The target is a DUF695 domain-containing protein from Bacteroidota, possibly a single domain of it: MHEIEPFYNWRHLYTAEEDEQSPFFGREYSEFEYSNTVYNYYIHPQWDYFGAPNLYLKILFVDYDFNYAIIELIGEWNDAVENNIETLKREIIDDLEAHGIYKYILICENVLNFFSSDDSYYEEWWDDIKDEGGWIVALNMPEQTKQEFLTARLQNYVAVLEEPKWRTFQPQHLFNLVDNWMMKRLD

The starting design is a 68-residue minibinder: MDLLERLMEMSEEELLAYFRNNYNEEELMELFQEVFDRWDEFPSPEGQAKIDKVESVTYDTIKEKRRQ

Predicted starting complex, target first:
């Protein structure tokens, strides 16, 4: 079984465990402590549990001066049975919003399935940030996940974008690219 | 050689000093946008490293000015 690690090339710039304003401040990680699987792979110890049984995340970068966060997710996003959007909003997003974050890049290339429910927490998230000129972008959703997301009409709150080369960028370049794409749409 | 191309030849230290002495925040935001608009004009690995450096120093200097 093959492990997938969260993206690690920006750790010299930012880690959530060292950020006093992050929900994961002080978190300690064991290289060999893995006890969970999603489908056919182990969840690497560097992924953070946030209250969802089959969805994990890693905050890759936060910039409090430009007011954005880049968050990578892995697993199954199940709003229908497990209400993952509520858990994400309450445990992670509300905390980031309280520190002035209103622009969110969600790296979704390892979100293998999405099961929709109603849109109320996505609407709440959008409502919290829209007056600041904020946005929410899901990047690189697998086709099945993307189709379910769009069928549920969640693109009204979370834009969908493809950027396969994102791993080659520094965080500010990825931000600049996404922000430019979003500003052109809102013209 | 235009301004962005000249900036791409400067060291990080030279860029910081130049931006601190010659640019306000609005001018740096305009440069940040220009770097985005022209990113693909310099496709070689060396060109990409240089424009990436300009972007990084521009970004850092904007943050510095916002904190003042």
């Amino acid at each position: 079984m093959h492990e997938i690690e969260p993206f690690y090339n920006w750790r010299h710039l930012y880690t959530a465990e060292e950020d006093e304003q992050s929900p994961f401040f002080g978190r300690e990680y064991s290289e060999f402590e893995y006890s969970n699987t999603v489908y056919n792979y182990y969840i690497h110890p560097q992924w953070d549990y946030f209250g969802a049984p089959n969805l994990y995340l890693k905050i890759l970068f936060v910039d409090y001066d430009f007011n954005y966060a880049i968050i990578e997710l892995i697993g199954e996003w199940n709003d229908a049975v497990e209400n993952n959007i509520e858990t994400l909003k309450r445990e992670i997003i509300d905390d980031l919003e309280a520190h002035g974050i209103y622009k969110y890049i969600l790296i979704c290339e390892n979100v293998l399935n999405f099961f929709s429910s109603d849109d109320s927490y996505y609407e709440e998230w959008w409502d919290d940030i829209k007056d600041e000129g904020g946005w929410i972008v899901a990047l690189n959703m697998p086709e099945q996940t993307k189709q379910e997301f769009l069928t549920a009409r969640l693109q009204n709150y979370v834009a969908v974008l493809e950027e396969p080369k994102w791993r080659t960028f520094q965080p500010q370049h990825l931000f600049n690219l996404v922000d430019n794409w979003m500003m052109k749409r809102l013209d | 050689m235009d301004l962005l191309e000249r900036l791409m030849e400067m060291s990080e230290e030279e860029l910081l000093a130049y931006f601190r002495n010659n640019y306000n925040e609005e001018e740096l935001m305009e440069l940040f946008q220009e770097v985005f608009d022209r990113w693909d004009e310099f496709p070689s690995p060396e060109g990409q490293a240089k424009i990436d450096k300009v972007e990084s120093v521009t970004y850092d200097t904007i943050k510095e000015k916002r904190r003042q």

The site on the target has two parts. One is a strand-and-loop patch where Phe66 and Tyr68 lie beside the acidic Asp63 and Asp65. The other runs from loop residues Phe169 and Gln170 into a largely polar helical face of Gln172, His173, Asn176, Leu177 and Asn180. The binder meets this surface with its third and fourth helices. All structures and outcomes here come from computation, with no affinity measured.

The variant N21Q/E34Y/D60N scores above the starting design and becomes the working design. These positions, in binder helices 2, 3 and 4, make no steady target contact before or after mutation. Elsewhere, binder Phe32 gains packing against target Gln172, and binder Phe36 against target His173, so the benefit may be indirect.

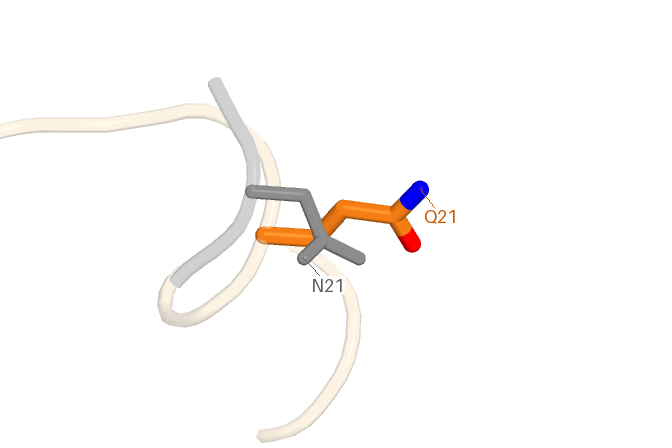
N21Q is shown with the old side chain gray and the new one orange; target residues, blue in close-ups, are too distant to appear. Dashes in these pictures mark polar contacts in a single prediction; the text goes by what most predictions agree on, which may be fewer bonds.

Q33E/Y59E/I62T/R66L brings a large predicted loss, and the variant cannot be placed reliably on the target. In the working design, binder Gln33 hydrogen-bonds to target Asn180, and binder Tyr59 to target Asp63 and Tyr68. The binder's Tyr59, Ile62 and Arg66 all lie against target Phe66. Thinning this cover while bringing a carboxylate near Asp63 is plausibly costly.

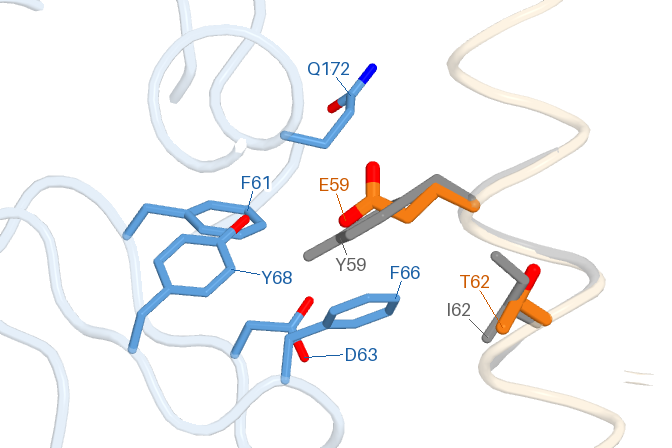
Y59E and I62T are overlaid on the earlier pose, with target Asp63, Phe66 and Tyr68.

S11T/Y23F outperforms the working design in silico and is carried forward. Both positions lie in binder loops, and neither engages the target in either form. New contacts join binder Trp39, Glu55 and Tyr59 to target Phe169, Gln172 and Asp63, respectively, while binder Phe36 loses target Asn180. How the loop mutations would cause these shifts is unclear.

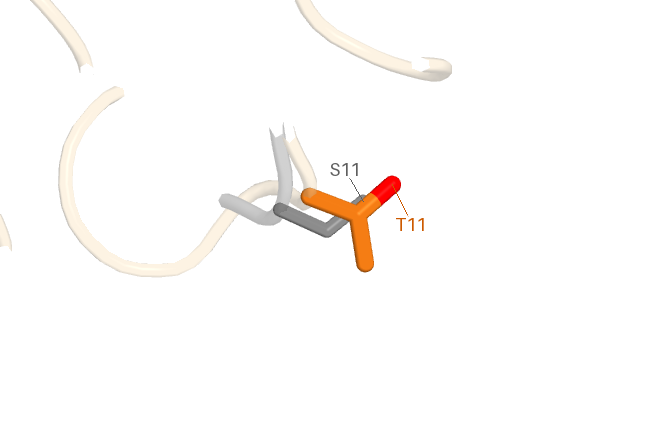
S11T is shown with no target residue in range.

With F36N/E55N/K63H, predicted binding is much weaker, and no dependable pose emerges. The variant gives up the helix 3 ring that rests on target His173, Asn176 and Leu177. From helix 4 it removes a glutamate that hydrogen-bonds to target Gln172 and His173, and a lysine that pairs with target Asp63. The shorter replacements may reach these partners poorly.

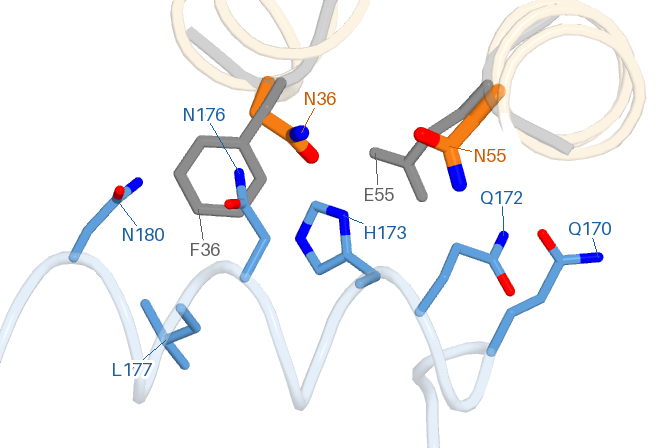
F36N and E55N are overlaid on the earlier pose, with target Gln172, His173, Asn176 and Leu177.

Y59A/K63R/R66G scores far below the working design, leaving the binding mode unresolved. Arginine preserves the positive charge facing target Asp63, but alanine has neither the hydroxyl nor the ring of binder Tyr59. Glycine removes another side chain from target Phe66 and may also loosen helix 4.

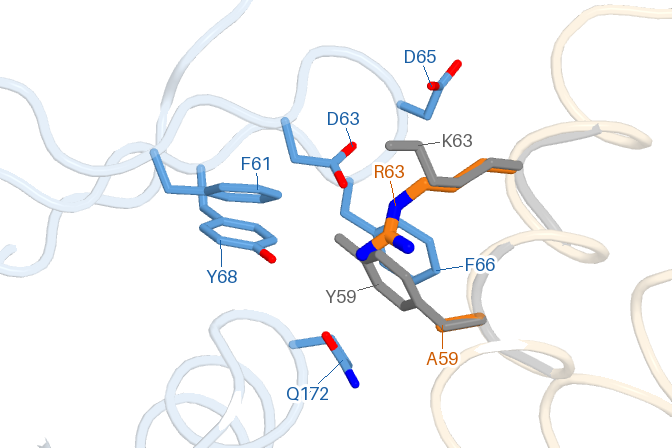
K63R and Y59A are overlaid on the earlier pose, with target Asp63, Asp65, Phe66 and Tyr68.

M29F/F32L/I62R/R66P also underperforms badly in silico, with no trustworthy placement. Binder Met29, Ile62 and Arg66 normally gather around target Phe66, while binder Phe32 lies on target Gln172 and Asn176. Reshaping this packing, adding a charge and putting proline in a helix could each contribute.

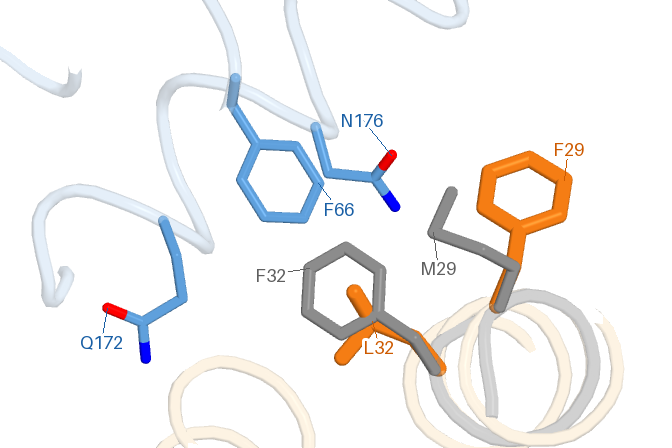
F32L and M29F are overlaid on the earlier pose, with target Phe66, Gln172 and Asn176.

F32M/R66K scores about level with the working design and is not adopted. Binder Met32 keeps contact with target Asn176 and trades target Gln172 for Phe66. Binder Lys66 packs against target Asp65 and Phe66 but lacks arginine's hydrogen bond to the Asp65 backbone. Long, flexible side chains seem adequate substitutes here, with gains and losses elsewhere perhaps balancing.

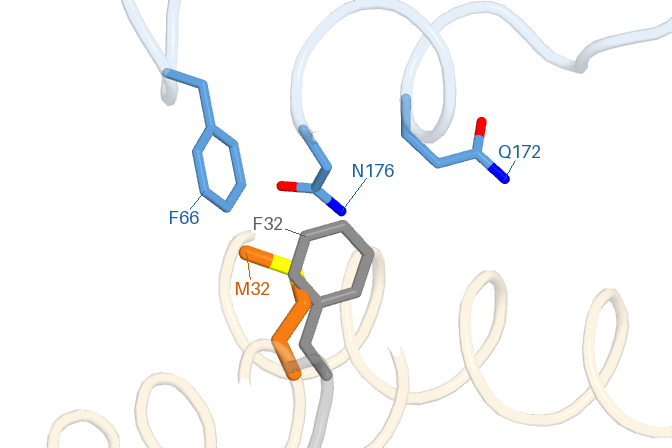
F32M is shown with target Phe66, Gln172 and Asn176.

For F32L/R67H, the result is a predicted loss. Binder Leu32 only grazes target Phe66 and Asn176, suggesting that it fills the space less well than phenylalanine or methionine. At the end of helix 4, His67 hydrogen-bonds to target Asp65 where arginine forms a salt bridge. Either change could account for the decline.

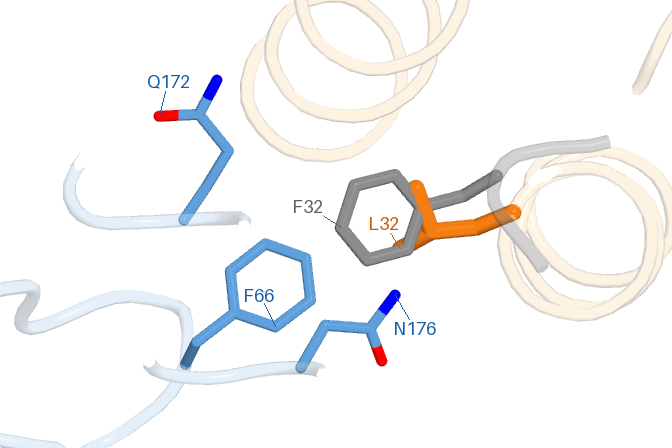
F32L is shown with target Phe66, Gln172 and Asn176.

F32G/R66L/R67S weakens predicted binding sharply. Binder Gly32 and Ser67 have no lasting target contact, and binder Leu66 merely brushes target Asp65. The variant thus sheds packing on the target helix together with a hydrogen bond and a salt bridge to the target loop. New contacts elsewhere apparently cannot compensate.

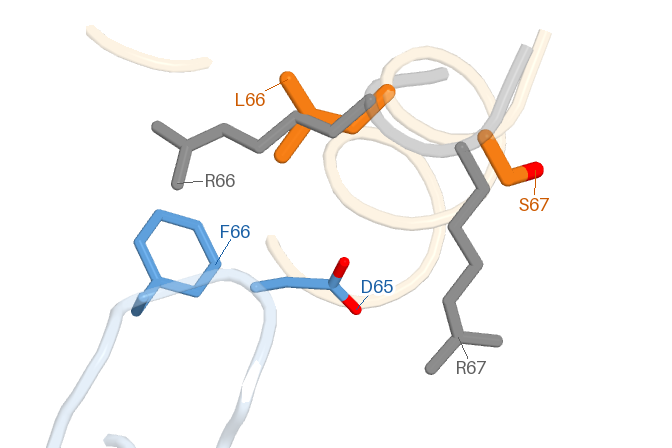
R66L and R67S are shown with target Asp65 and Phe66.

F36H/Y59V produces a large predicted loss and no well-defined complex. Histidine offers a smaller, more polar ring where binder Phe36 meets target Leu177. Valine cannot reproduce the hydrogen bonds from binder Tyr59 to target Asp63 and Tyr68. Both parts of the site are probably affected.

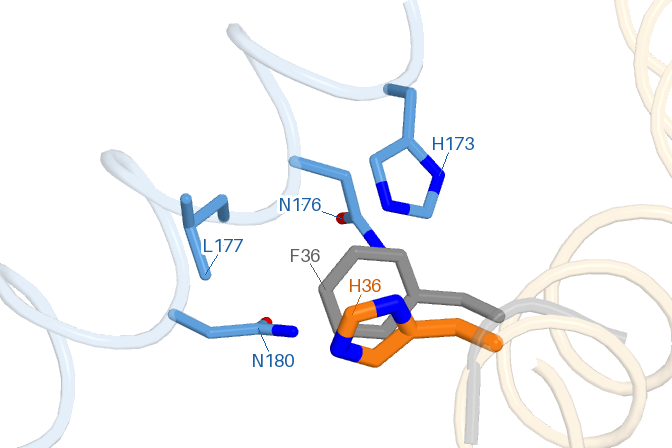
F36H is overlaid on the earlier pose, with target His173, Asn176, Leu177 and Asn180.

D37N/E46D/Q48R/R66S yields a predicted gain and becomes the working design. Binder position 37 in helix 3 and positions 46 and 48 in helix 4 make no steady target contact in either form. Binder Ser66 only skims target Asp65, giving up arginine's hydrogen bond and its packing on target Phe66, and binder Lys63 and Arg67 also lose some packing. The contacts do not explain the gain, although they show that Arg66 is dispensable in this background.

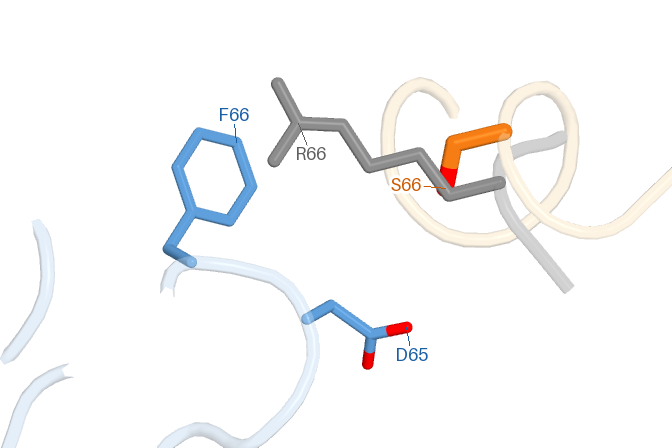
R66S is shown with target Asp65 and Phe66.

E55D/Y59I/I62V falls far below this new working design, and its placement is uncertain. All three mutations shrink helix 4 side chains. Aspartate keeps the charge but may not reach target Gln172 and His173. Isoleucine forfeits tyrosine's hydrogen bonds, and valine offers less surface to target Phe66.

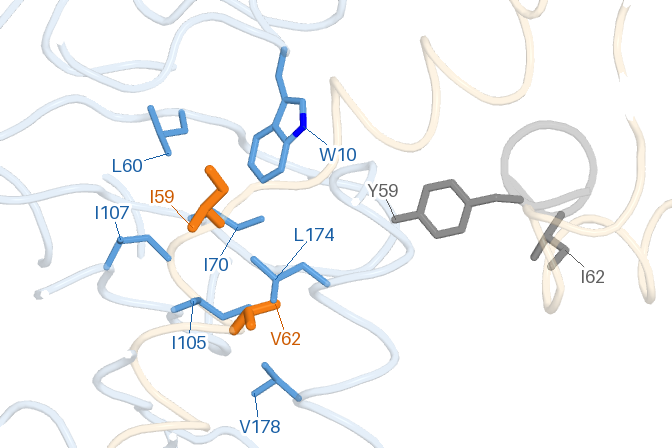
Y59I and I62V are overlaid on the earlier pose, with target residues including Trp10, Leu60, Ile70 and Leu174.

After F36Y/D52Y/E55V, predicted binding is far weaker, with no reliable pose. The variant adds a hydroxyl to the ring beside target Leu177 and puts a bulky ring where binder Asp52 touches target Gln170. It also removes the carboxylate that bonds to target Gln172 and His173. Crowding and lost polar pairing are both plausible causes.

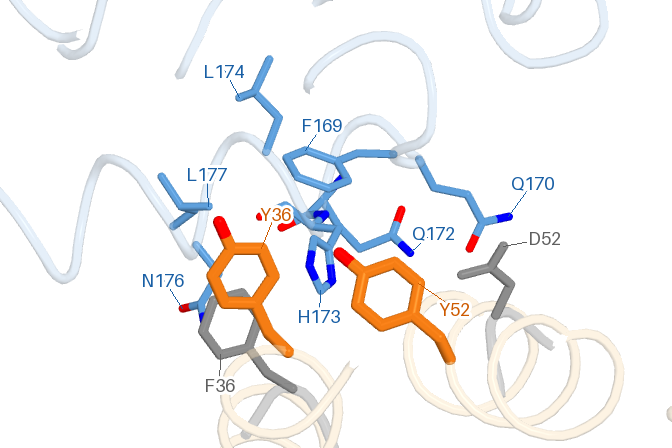
F36Y and D52Y are overlaid on the earlier pose, with target Gln170, His173 and Leu177.

Q33E/F36W/W39R underperforms heavily in silico and finds no convincing orientation. Along helix 3 of the working design, Gln33 hydrogen-bonds to target Asn176 and Asn180, Phe36 sits on the target helix, and Trp39 covers target Phe169 and His173. The mutations remove a hydrogen-bond donor, enlarge one ring and swap another for a charge, probably spoiling this fit.

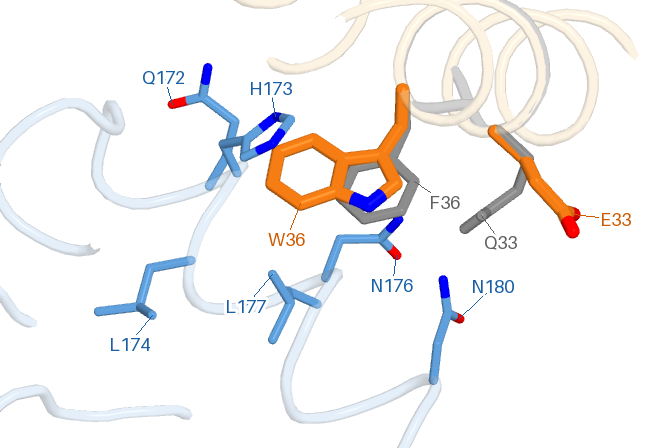
F36W and Q33E are overlaid on the earlier pose, with target His173, Asn176, Leu177 and Asn180.

Q33N/R67K scores below the working design. Binder Lys67 maintains the salt bridge to target Asp65. Binder Asn33, one methylene shorter than glutamine, loses the hydrogen bonds to target Asn176 and Asn180 and hardly reaches the former. This points to length at position 33, though the mutation is not tested alone.

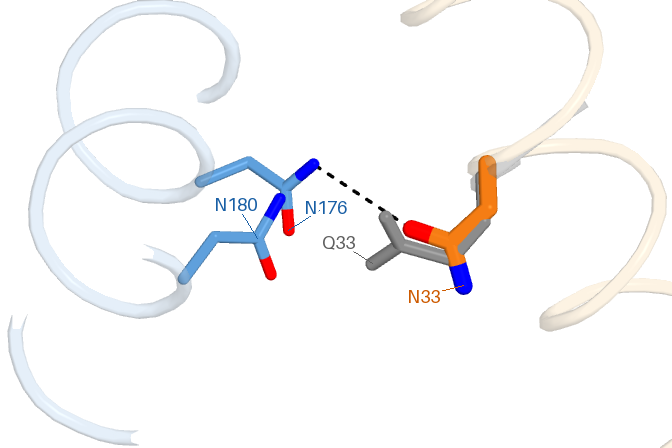
Q33N is shown with target Asn176 and Asn180.

F32M/R67M gives a predicted loss. Binder Met32 touches target Gln172 but not Asn176, and the uncharged Met67 abandons target Asp65. Binder Met29 also loses target Phe66, and binder Glu55 its hydrogen bond to target Gln172. Since F32M is tolerated alongside R66K, the missing salt bridge is the likelier cause, although the backgrounds differ.

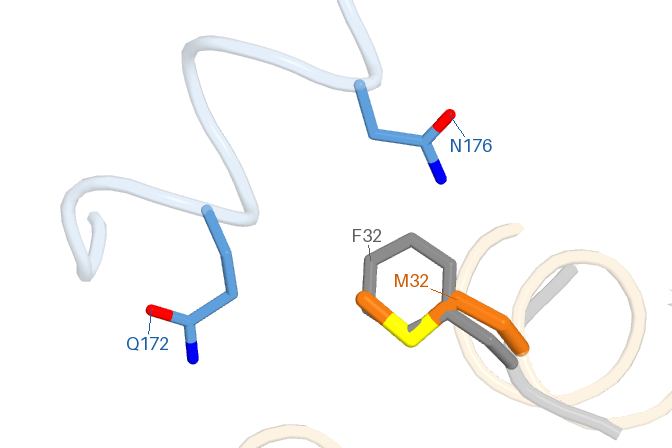
F32M is shown with target Gln172 and Asn176.

With Y59N/I62K, predicted binding drops steeply and the pose is undetermined. Asparagine can form hydrogen bonds, but probably lacks tyrosine's reach toward target Asp63 and Tyr68. Lysine introduces a charge where isoleucine gives target Phe66 a nonpolar neighbor.

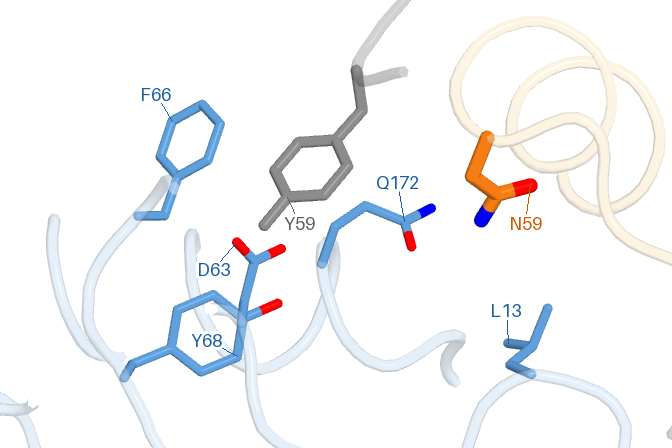
Y59N is overlaid on the earlier pose, with target Asp63, Phe66, Tyr68 and Gln172.

The best design overall combines N21Q/E34Y/D60N, S11T/Y23F and D37N/E46D/Q48R/R66S, and scores far above the start with a confidently predicted interface: MDLLERLMEMTEEELLAYFRQNFNEEELMELFQYVFNRWDEFPSPDGRAKIDKVESVTYNTIKEKSRQ

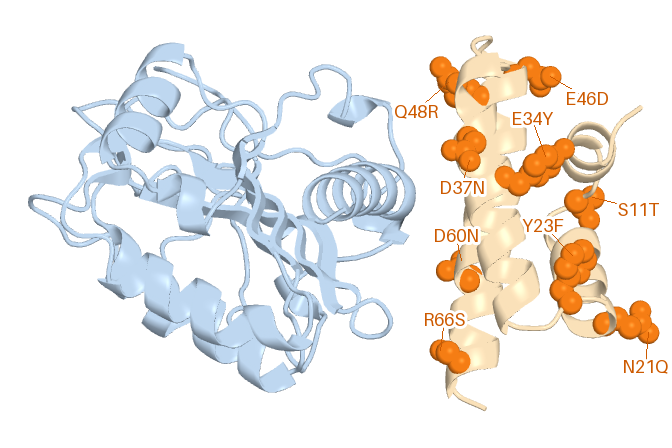
The final complex is shown with the target pale blue, the binder pale orange and side chains that differ from the start as orange spheres.

Against the target's strand-and-loop patch, the predictions favor a binder with tyrosine at 59, whose hydroxyl reaches target Asp63 and Tyr68 while its ring meets target Phe66. They favor nonpolar binder residues at 29 and 62 around that phenylalanine, and positive charges at binder 63 and 67 opposite target Asp63 and Asp65. Against the target helix and its adjoining loop, they favor the binder's aromatic Phe32, Phe36 and Trp39, with its Gln33 and Glu55 long enough to form hydrogen bonds. Methionine can serve at binder position 32 in one setting, and binder position 66 can do without arginine.

The predictions disfavor shortening the binder's polar contacts, removing its charge at 67, or adding charge to its nonpolar packing. Every variant that replaces binder Phe36 or Tyr59 fares far worse, although each also carries other mutations. The predicted gains come from variants that preserve these interface residues and mostly alter positions with no steady target contact.